Nanobody changes against bacterial precorrin-2 C20-methyltransferase

Target, precorrin-2 C20-methyltransferase: MTTKGRLYGVGVGPGDPELLTVKALRLLQAAPVIAYQSATDKESIARAIVSQYLTGEQIEVPFHLPRALEPEKAKAIYDQEVEPIAQHLAAGRDVVVVCEGDPFFYGSFMYVFTRLSQHYHTEVVPGVSSLMACPVALGVPFTYYNDILTILPAPLPAEELITQLLNTDAAAIMKLGRHFTKVRDILEQLGLASRALYIERATMSQQRIVPLSEVDPAEVPYFAMIVIPSKNRL

Starting nanobody: EVQLVESGGGLVQPGGSLTLSCAASGFSSNVKIEAWYRQAPGKKRELVAAILQKGSLFYMDSVKGRFTISRDNAKNSVYLQMNSLRAEDTAVYYCARLEDDDGPRLSWGQGTLVTVSS

Co-folded model of the target and the binder:
């Protein structure tokens, strides 16, 4: 029987290839198999970030974990999508799953991890999250002293967003997309709109920073974030 | 520091009405946001209604058209008029407010119980 391969979940950062960690680069270039999430009709963002570092000799395994599925349906689909990764590991090949940002921060690797980590030796390598990159790209300190930072998915109900925003010093609002208008309206109603900063595709060539009031809701990409930094107390 | 005291809770039959009031003591009327929350047994506290900055009103979907939030600045009080009450409205009701922009967190009252039961 062959020795099983090792599973690596590797964060590759928010877009800029130079924000890849040294450890991520080493594992990426050493692995015989590279896996990544790719929608059926879309290129993988994670693959694009690392494309210049791929050796050309690696087996590439795209997989797709659709969102917004009922738990029972999601399990069956996810098990099927992850099976090719498991087959490589069983055959003794190490697999690096490259993950945009960080593997454990709202990422698709969590599903791969849940399915495979009890059967195969698994190591997870952190990456620079867009959460950390966005304030830097906006040029603002995020939090001061003991201030509370709250991270909020935009799809949450309005009442939950309102409650959480009323109980925090700083916030990051993610997964905007079609929920942008709801979020902007809430921020205006809470008196937070003037502190709120908007950025798209931080650290990518398509990065765009515009005033919140000037954002066209119809053109908000998935990789957009609203940052509400702590009030400057210095 | 503000203290918030809710009153007006009690037992009411389905279809009935109650008015909750929240009196604030010992402070100026420098209020930015006022809200009513509720918490049913075993559930998390949820926002029911609010007077937000710019005076806009928020209501959760399940109470729209049945509940009305209002403010009496002279009495430094906020009210929740609850009509057409249902069993699902049974909860402890809390008033909350945000004063000034300096603090990030709501001040809370101790709550008043509303029971809707036949």
């Amino acid at each position: 029987m062959t020795t099983k391969g090792r599973l690596y979940g590797v964060g590759v950062g928010p877009g800029d290839p130079e924000l890849l960690t040294v450890k991520a680069l080493r594992l990426l270039q050493a692995a015989p198999v590279i896996a990544y999430q790719s929608a059926t009709d879309k290129e993988s963002i994670a693959r694009a970030i690392v494309s210049q570092y791929l050796t050309g000799e690696q087996i590439e395994v795209p997989f797709h974990l659709p969102r917004a599925l009922e738990p029972e349906k999601a399990k069956a689909i996810y098990d099927q999508e992850v099976e090719p990764i498991a087959q490589h590991l069983a055959a003794g090949r190490d697999v690096v799953v490259v993950c945009e940002g960080d593997p454990f921060f709202y990422g698709s690797f969590m599903y791969v991890f849940t399915r495979l980590s009890q059967h195969y030796h698994t190591e997870v390598v952190p990456g620079v999250s867009s959460l950390m990159a966005c304030p830097v790209a906006l040029g603002v300190p995020f939090t001061y002293y003991n201030d509370i930072l709250t991270i909020l998915p935009a799809p949450l109900p309005a009442e939950e967003l309102i409650t959480q925003l009323l109980n925090t010093d700083a916030a990051a609002i993610m997964k905007l997309g079609r929920h942008f208008t709801k979020v902007r309206d809430i921020l205006e109603q809470l008196g937070l709109a003037s502190r709120a900063l908007y950025i798209e595709r931080a650290t990518m060539s398509q990065q765009r920073i515009v005033p919140l009031s000037e954002v066209d809701p119809a053109e908000v990409p998935y990789f957009a974030m609203i940052v509400i930094p702590s009030k400057n107390r210095l | 520091e503000v203290q918030l005291v809710e009153s007006g809770g009690g037992l009411v039959q389905p279809g009935g009405s109650l008015t909750l009031s929240c009196a604030a003591s010992g402070f100026s009327s420098n209020v930015k946001i006022e809200a009513w929350y509720r918490q049913a047994p075993g559930k998390k506290r949820e926002l029911v209604a609010a007077i937000l900055q710019k005076g806009s009103l928020f209501y959760m979907d399940s109470v729209k058209g049945r509940f009305t939030i209002s403010r009496d600045n002279a009495k430094n009080s906020v009210y929740l008029q609850m009509n057409s009450l249902r069993a699902e409205d049974t909860a402890v009701y809390y008033c909350a407010r945000l004063e000034d922009d300096d603090g990030p967190r709501l001040s809370w009252g101790q709550g008043t119980l509303v029971t809707v039961s036949s």

The site centred on two helical stretches of the target and their adjoining loops. The nanobody's framework met the stretch from Glu159 to Thr163, CDR2 reached Gln189 and Leu190, CDR1 lay against Leu166 and Leu190, and CDR3 covered the loop at Thr168 and Asp169. Numbering is sequential along each chain, with no antibody scheme. All structures and binding changes were computed, and none was measured.

1. The first candidate changed CDR2 serine 56 to isoleucine. The serine only grazed target Gln189. Owing to this change, the modelled complex weakened relative to the starting design, which remained the baseline. No reliable pose emerged, so contacts could not explain the loss.

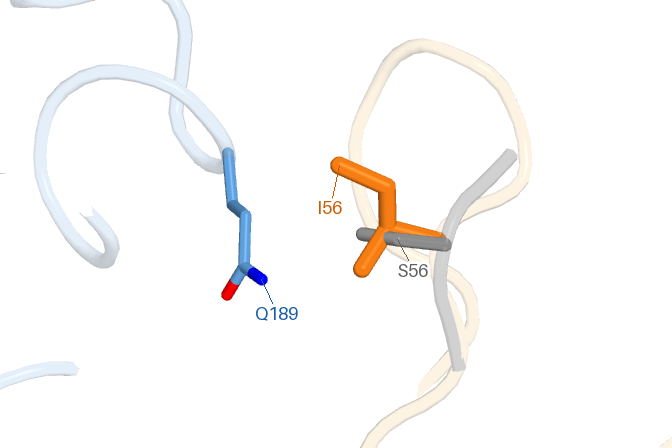
Serine 56 (gray) to isoleucine (orange), overlaid on the baseline pose beside target Gln189 (blue). The close-ups each come from a single predicted structure, whose polar contacts are dashed; some don't hold up in repeat predictions, and the text doesn't count them.

2. This candidate changed CDR1 asparagine 30 to aspartate and CDR3 proline 104 to methionine. Asn30 had no lasting target contact, while Pro104 rested on target Thr168 and Asp169. The pair was predicted to be favorable and entered the baseline. Asp30 stayed out of steady contact, but Met104 additionally reached target Ala170, Leu192, Arg195 and Ile228. Backbone hydrogen bonds joined Met104 to target Asn167 and nanobody Leu106 to target Leu166. Methionine plausibly helped through its nonpolar reach and the backbone NH that proline lacks, although neither change was tested alone.

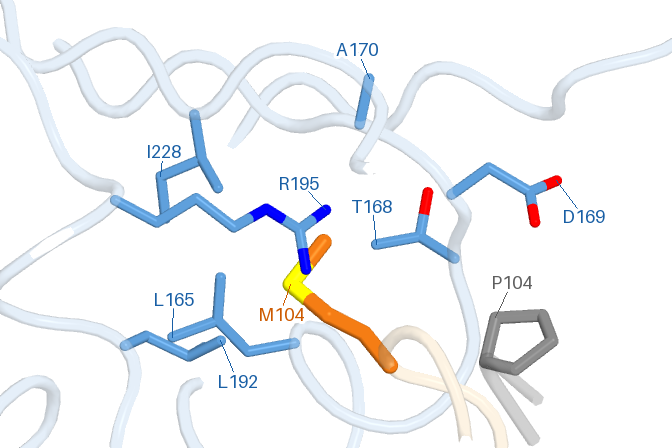
Proline 104 to methionine, among target Leu165, Thr168, Ala170, Leu192 and Ile228.

3. Next came methionine 104 to phenylalanine, at the residue spanning target Ala170, Leu192 and Ile228. Introducing it lowered predicted binding greatly, and methionine stayed. The model found no dependable pose; a rigid ring may not have fitted where a flexible chain had.

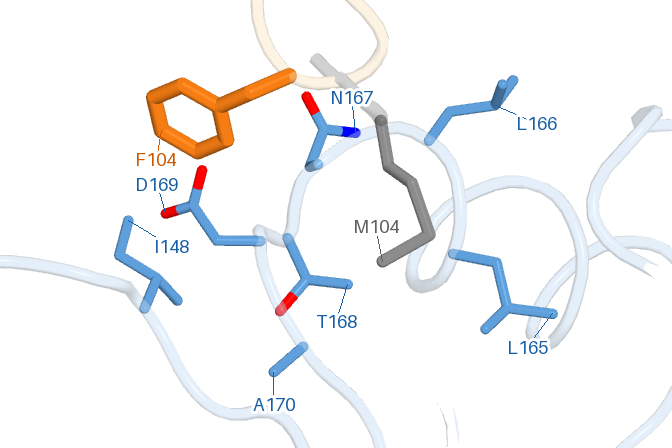
Methionine 104 to phenylalanine, beside target Ile148 and Leu165 through Ala170.

4. This candidate changed CDR2 leucine 52 to histidine. The leucine lay against target Gln189. Owing to the change, the computed complex weakened sharply. Its geometry was uncertain, but a flat, polar ring perhaps covered the glutamine less well than a branched hydrocarbon.

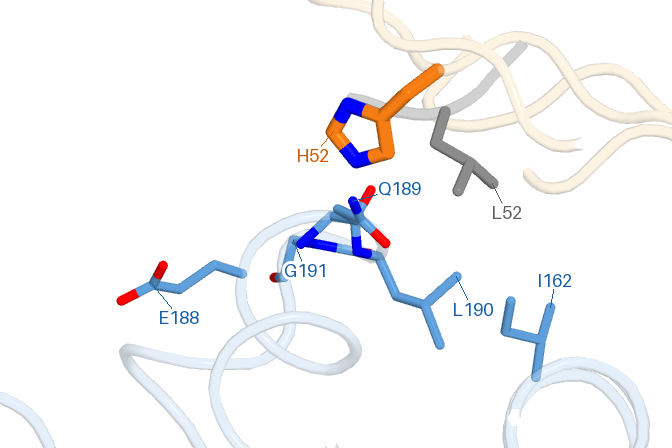
Leucine 52 to histidine, overlaid on the baseline pose near target Ile162, Gln189 and Leu190.

5. Here leucine 52 to lysine accompanied glycine 103 to leucine. Leu52 contacted target Gln189, and Gly103 in CDR3 brushed target Arg195 and Lys231. The prediction was strongly unfavorable. With no trustworthy pose, either a partly buried charge at 52 or crowding at 103 remained a possible cause.

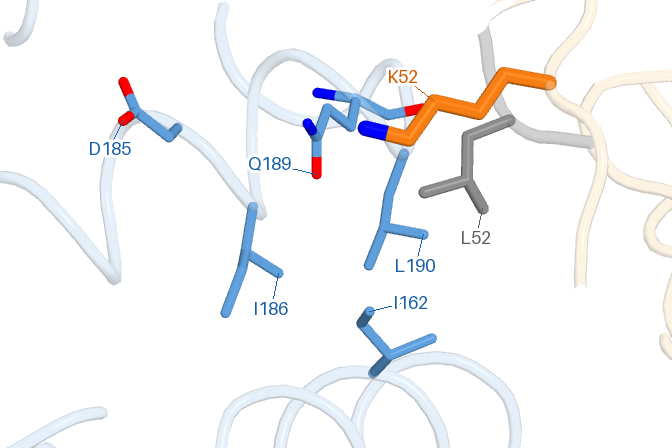
Leucine 52 to lysine, overlaid on the baseline pose near target Ile162, Ile186 and Gln189.

6. The changes were CDR1 lysine 32 to aspartate and CDR3 aspartate 101 to asparagine. Lys32 lightly touched target Leu190 and Gly191, as Asp101 did target Lys231. Introducing both lowered expected binding. The nanobody could not be placed reliably, though removing a negative charge near Lys231 may have contributed.

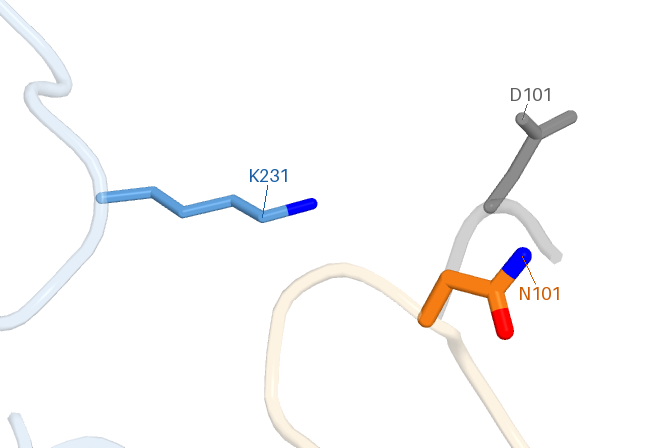
Aspartate 101 to asparagine, with target Lys231.

7. This candidate combined isoleucine 33 to leucine with aspartate 101 to serine. Ile33 in CDR1 sat against target Leu166 and Leu190, and Asp101 skimmed target Lys231. Owing to the pair, the modelled complex weakened greatly, and its pose was unresolved. Leucine preserved hydrophobicity but moved the branch point, so shape at 33, lost charge at 101, or both could have mattered.

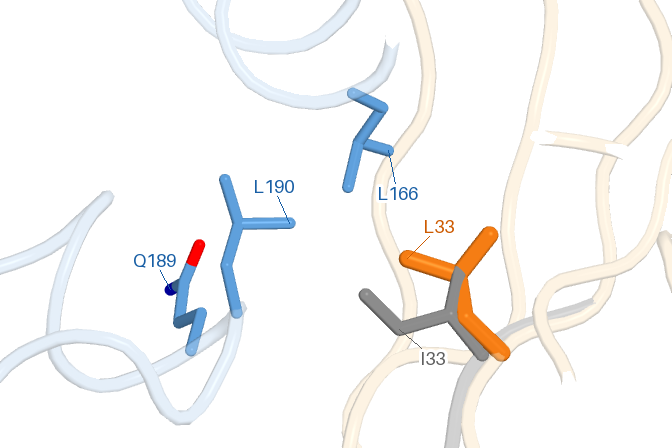
Isoleucine 33 to leucine, with target Leu166, Gln189 and Leu190.

8. The next change was CDR3 arginine 105 to histidine. The arginine leaned on target Ile148 and formed a salt bridge with Asp169. The computed effect was unfavorable, so the baseline stood. His105 contacted target Thr168 and hydrogen-bonded to Asp169, while nanobody Met104 lost target Ile228. Trading a charge pair for a bond from a shorter, mostly neutral residue was the likely cost.

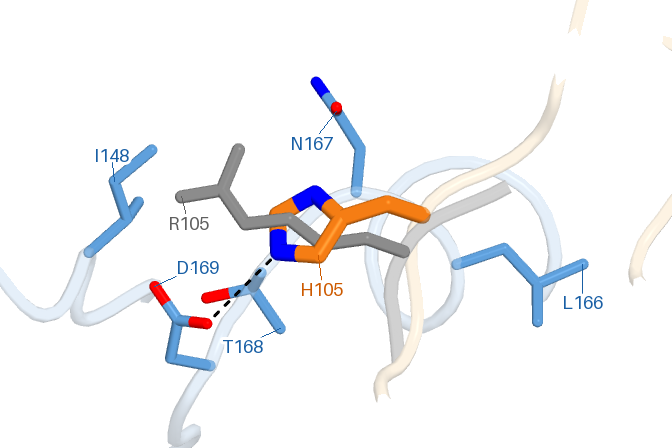
Arginine 105 to histidine, near target Ile148, Thr168 and Asp169.

9. This candidate paired serine 56 to isoleucine with CDR3 leucine 98 to arginine. The old residues made marginal contact with target Gln189 and Leu166, respectively. Introducing both raised predicted binding greatly, and they joined the baseline. Ile56 settled against Gln189, and Arg98 hydrogen-bonded to the backbone of target Leu190. Nanobody Asp102 gained packing and a backbone hydrogen bond with target Arg195, plus a salt bridge with Lys231. Target Leu166 lost its contact with nanobody Ile33 and its hydrogen bond with Leu106. Since Ile56 alone had hurt the starting design, Arg98 or the combination probably drove the gain.

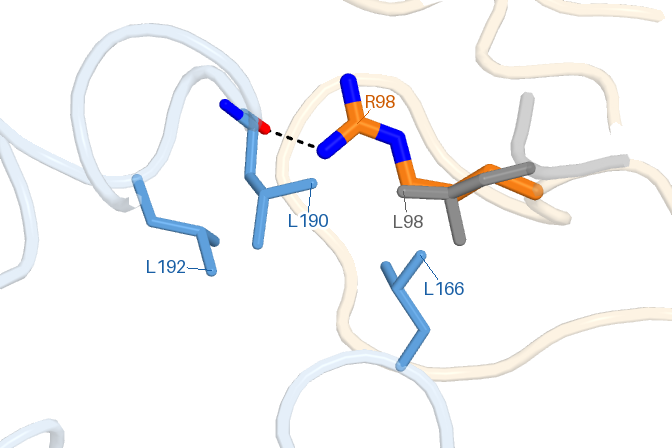
Leucine 98 to arginine, with target Leu166, Leu190 and Leu192.

10. Next was CDR2 phenylalanine 58 to leucine. The ring covered target Glu159 and Ile162. With this change, the modelled complex stayed about as strong as before, and the baseline kept phenylalanine. Leu58 only grazed Ile162, which nanobody Leu47 no longer packed against, while nanobody Asp102 gained packing on target Lys231. Either the ring contributed little or these shifts offset each other.

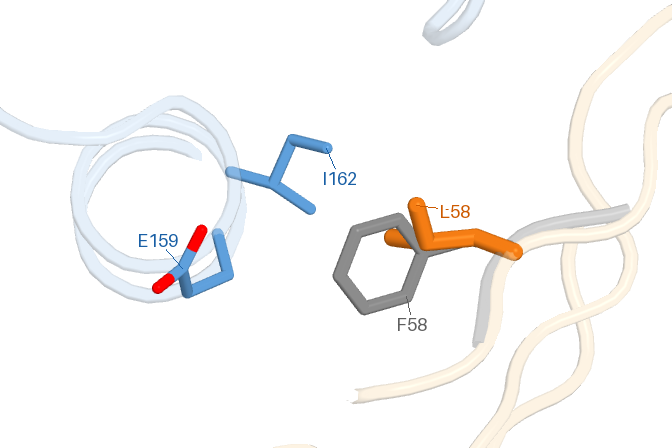
Phenylalanine 58 to leucine, beside target Glu159 and Ile162.

11. This candidate changed arginine 98 to isoleucine and aspartate 100 to isoleucine. Arg98 bonded to the backbone of target Leu190, and Asp100 brushed target Lys231. The pair was predicted to be highly unfavorable and gave no credible pose. An isoleucine side chain offered neither a hydrogen bond nor a charge, so either change could have been responsible.

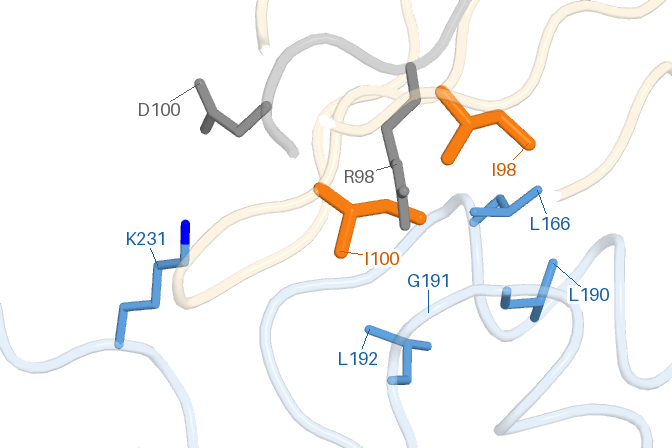
Arginine 98 and aspartate 100 to isoleucine, overlaid on the baseline pose near target Leu190 and Lys231.

12. Here leucine 52 to glutamine came with arginine 105 to glycine. Leu52 rested on target Gln189, while Arg105 now held target Thr168 through packing and a hydrogen bond, besides pairing with Asp169. Introducing both lowered computed binding steeply. The pose was uncertain, but the result agreed with earlier losses at each position.

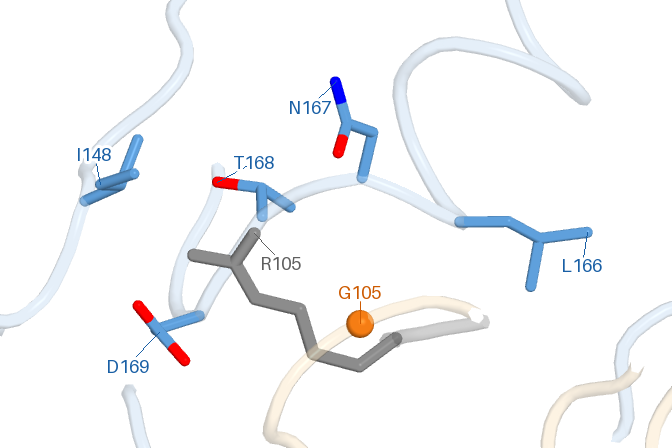
Arginine 105 to glycine, overlaid on the baseline pose near target Thr168 and Asp169.

13. The change was glycine 103 to serine. The glycine lay just within reach of target Leu166, Leu192, Arg195 and Lys231. Owing to this change, the predicted complex weakened greatly. Ser103 made no persistent contact, nanobody Asp102 lost packing on target Arg195, and nanobody Arg105 lost its hydrogen bond to target Thr168, although nanobody Ile33 regained target Leu166. The loop may have depended on glycine's small size or backbone freedom.

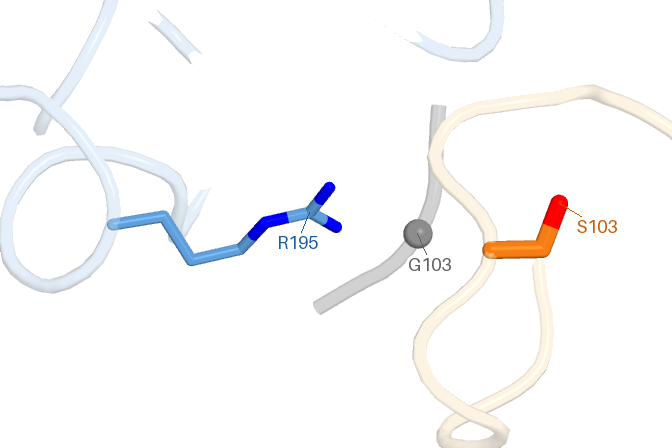
Glycine 103 to serine, with target Arg195.

14. This candidate changed arginine 98 to glutamine, at the side chain bonded to the backbone of target Leu190. The modelled effect was favorable, and Gln98 entered the baseline. It kept that hydrogen bond, and the backbone bond between nanobody Leu106 and target Leu166 returned. The position apparently needed a donor more than a charge, and a smaller one may have let the loop sit better.

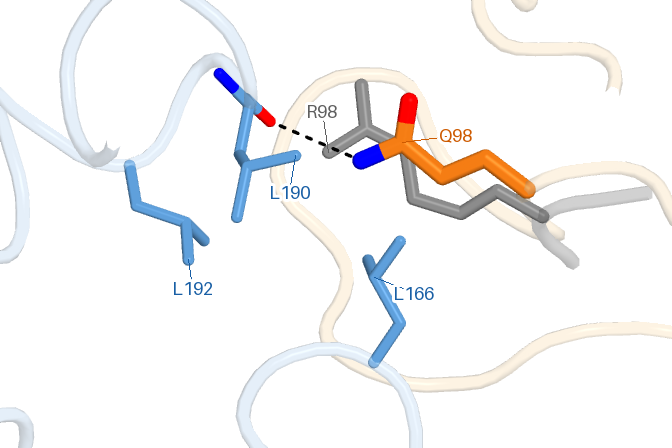
Arginine 98 to glutamine, with target Leu166, Leu190 and Leu192.

15. This candidate combined aspartate 102 to glutamate with arginine 105 to histidine. Asp102 engaged target Arg195 and Lys231, and Arg105 engaged target Asn167, Thr168 and Asp169. Introducing the pair lowered predicted binding. Glu102 kept only the backbone hydrogen bond to Arg195, and His105 hydrogen-bonded to Thr168 and Asp169. Nanobody Gln98 lost its bond to target Leu190, and Met104 lost target Ala170. The disappearance of both salt bridges probably mattered, though the share due to Glu102 was unknown.

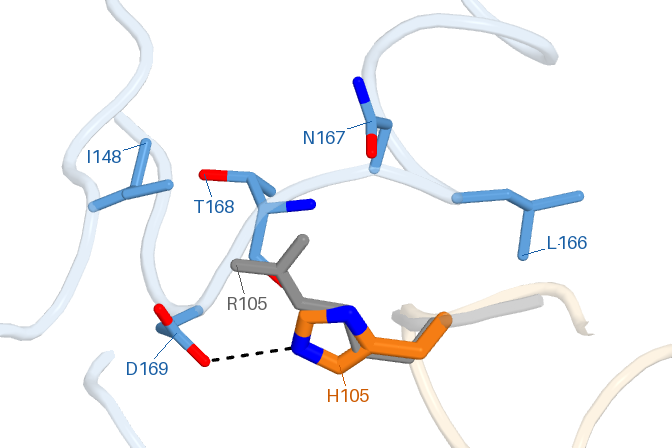
Arginine 105 to histidine, beside target Asn167, Thr168 and Asp169.

The best design was candidate 14, predicted to bind far better than the start. It carried Asp30, Ile56, Gln98 and Met104.

Final nanobody: EVQLVESGGGLVQPGGSLTLSCAASGFSSDVKIEAWYRQAPGKKRELVAAILQKGILFYMDSVKGRFTISRDNAKNSVYLQMNSLRAEDTAVYYCARQEDDDGMRLSWGQGTLVTVSS

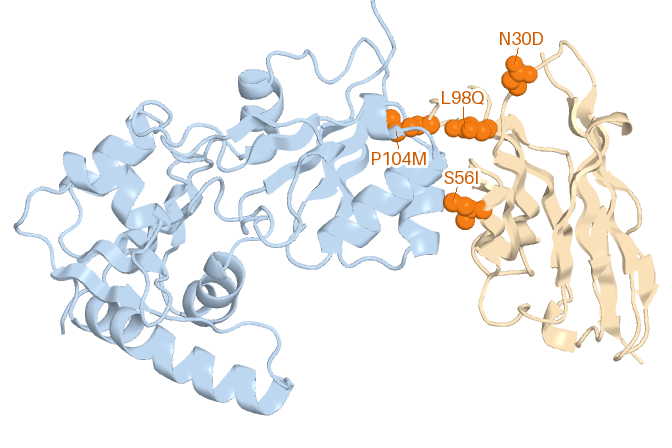
The final complex, with the target pale blue, the nanobody pale orange and the changed side chains as orange spheres.

The predictions favored a CDR3 whose backbone paired with target Leu166 through Thr168, with a flexible nonpolar methionine at 104 reaching target Leu165, Ala170, Leu192 and Ile228. They favored a hydrogen-bond donor at 98, preferably glutamine, for the backbone of target Leu190. Aspartate at 102 and arginine at 105 complemented target Lys231 and Asp169, with glycine preferred at 103. Outside CDR3, aliphatic Ile33, Leu52 and Ile56 covered target Gln189 and Leu190, and position 58 tolerated leucine. Nanobody Tyr37, Lys44, Leu47 and Gln53 also made contacts but were never varied. The predictions argued against phenylalanine at 104, histidine at 105, side chains at 103 and polar residues at 52. Less certainly, because those changes came in pairs, they also argued against removing the aspartates at 100 and 101.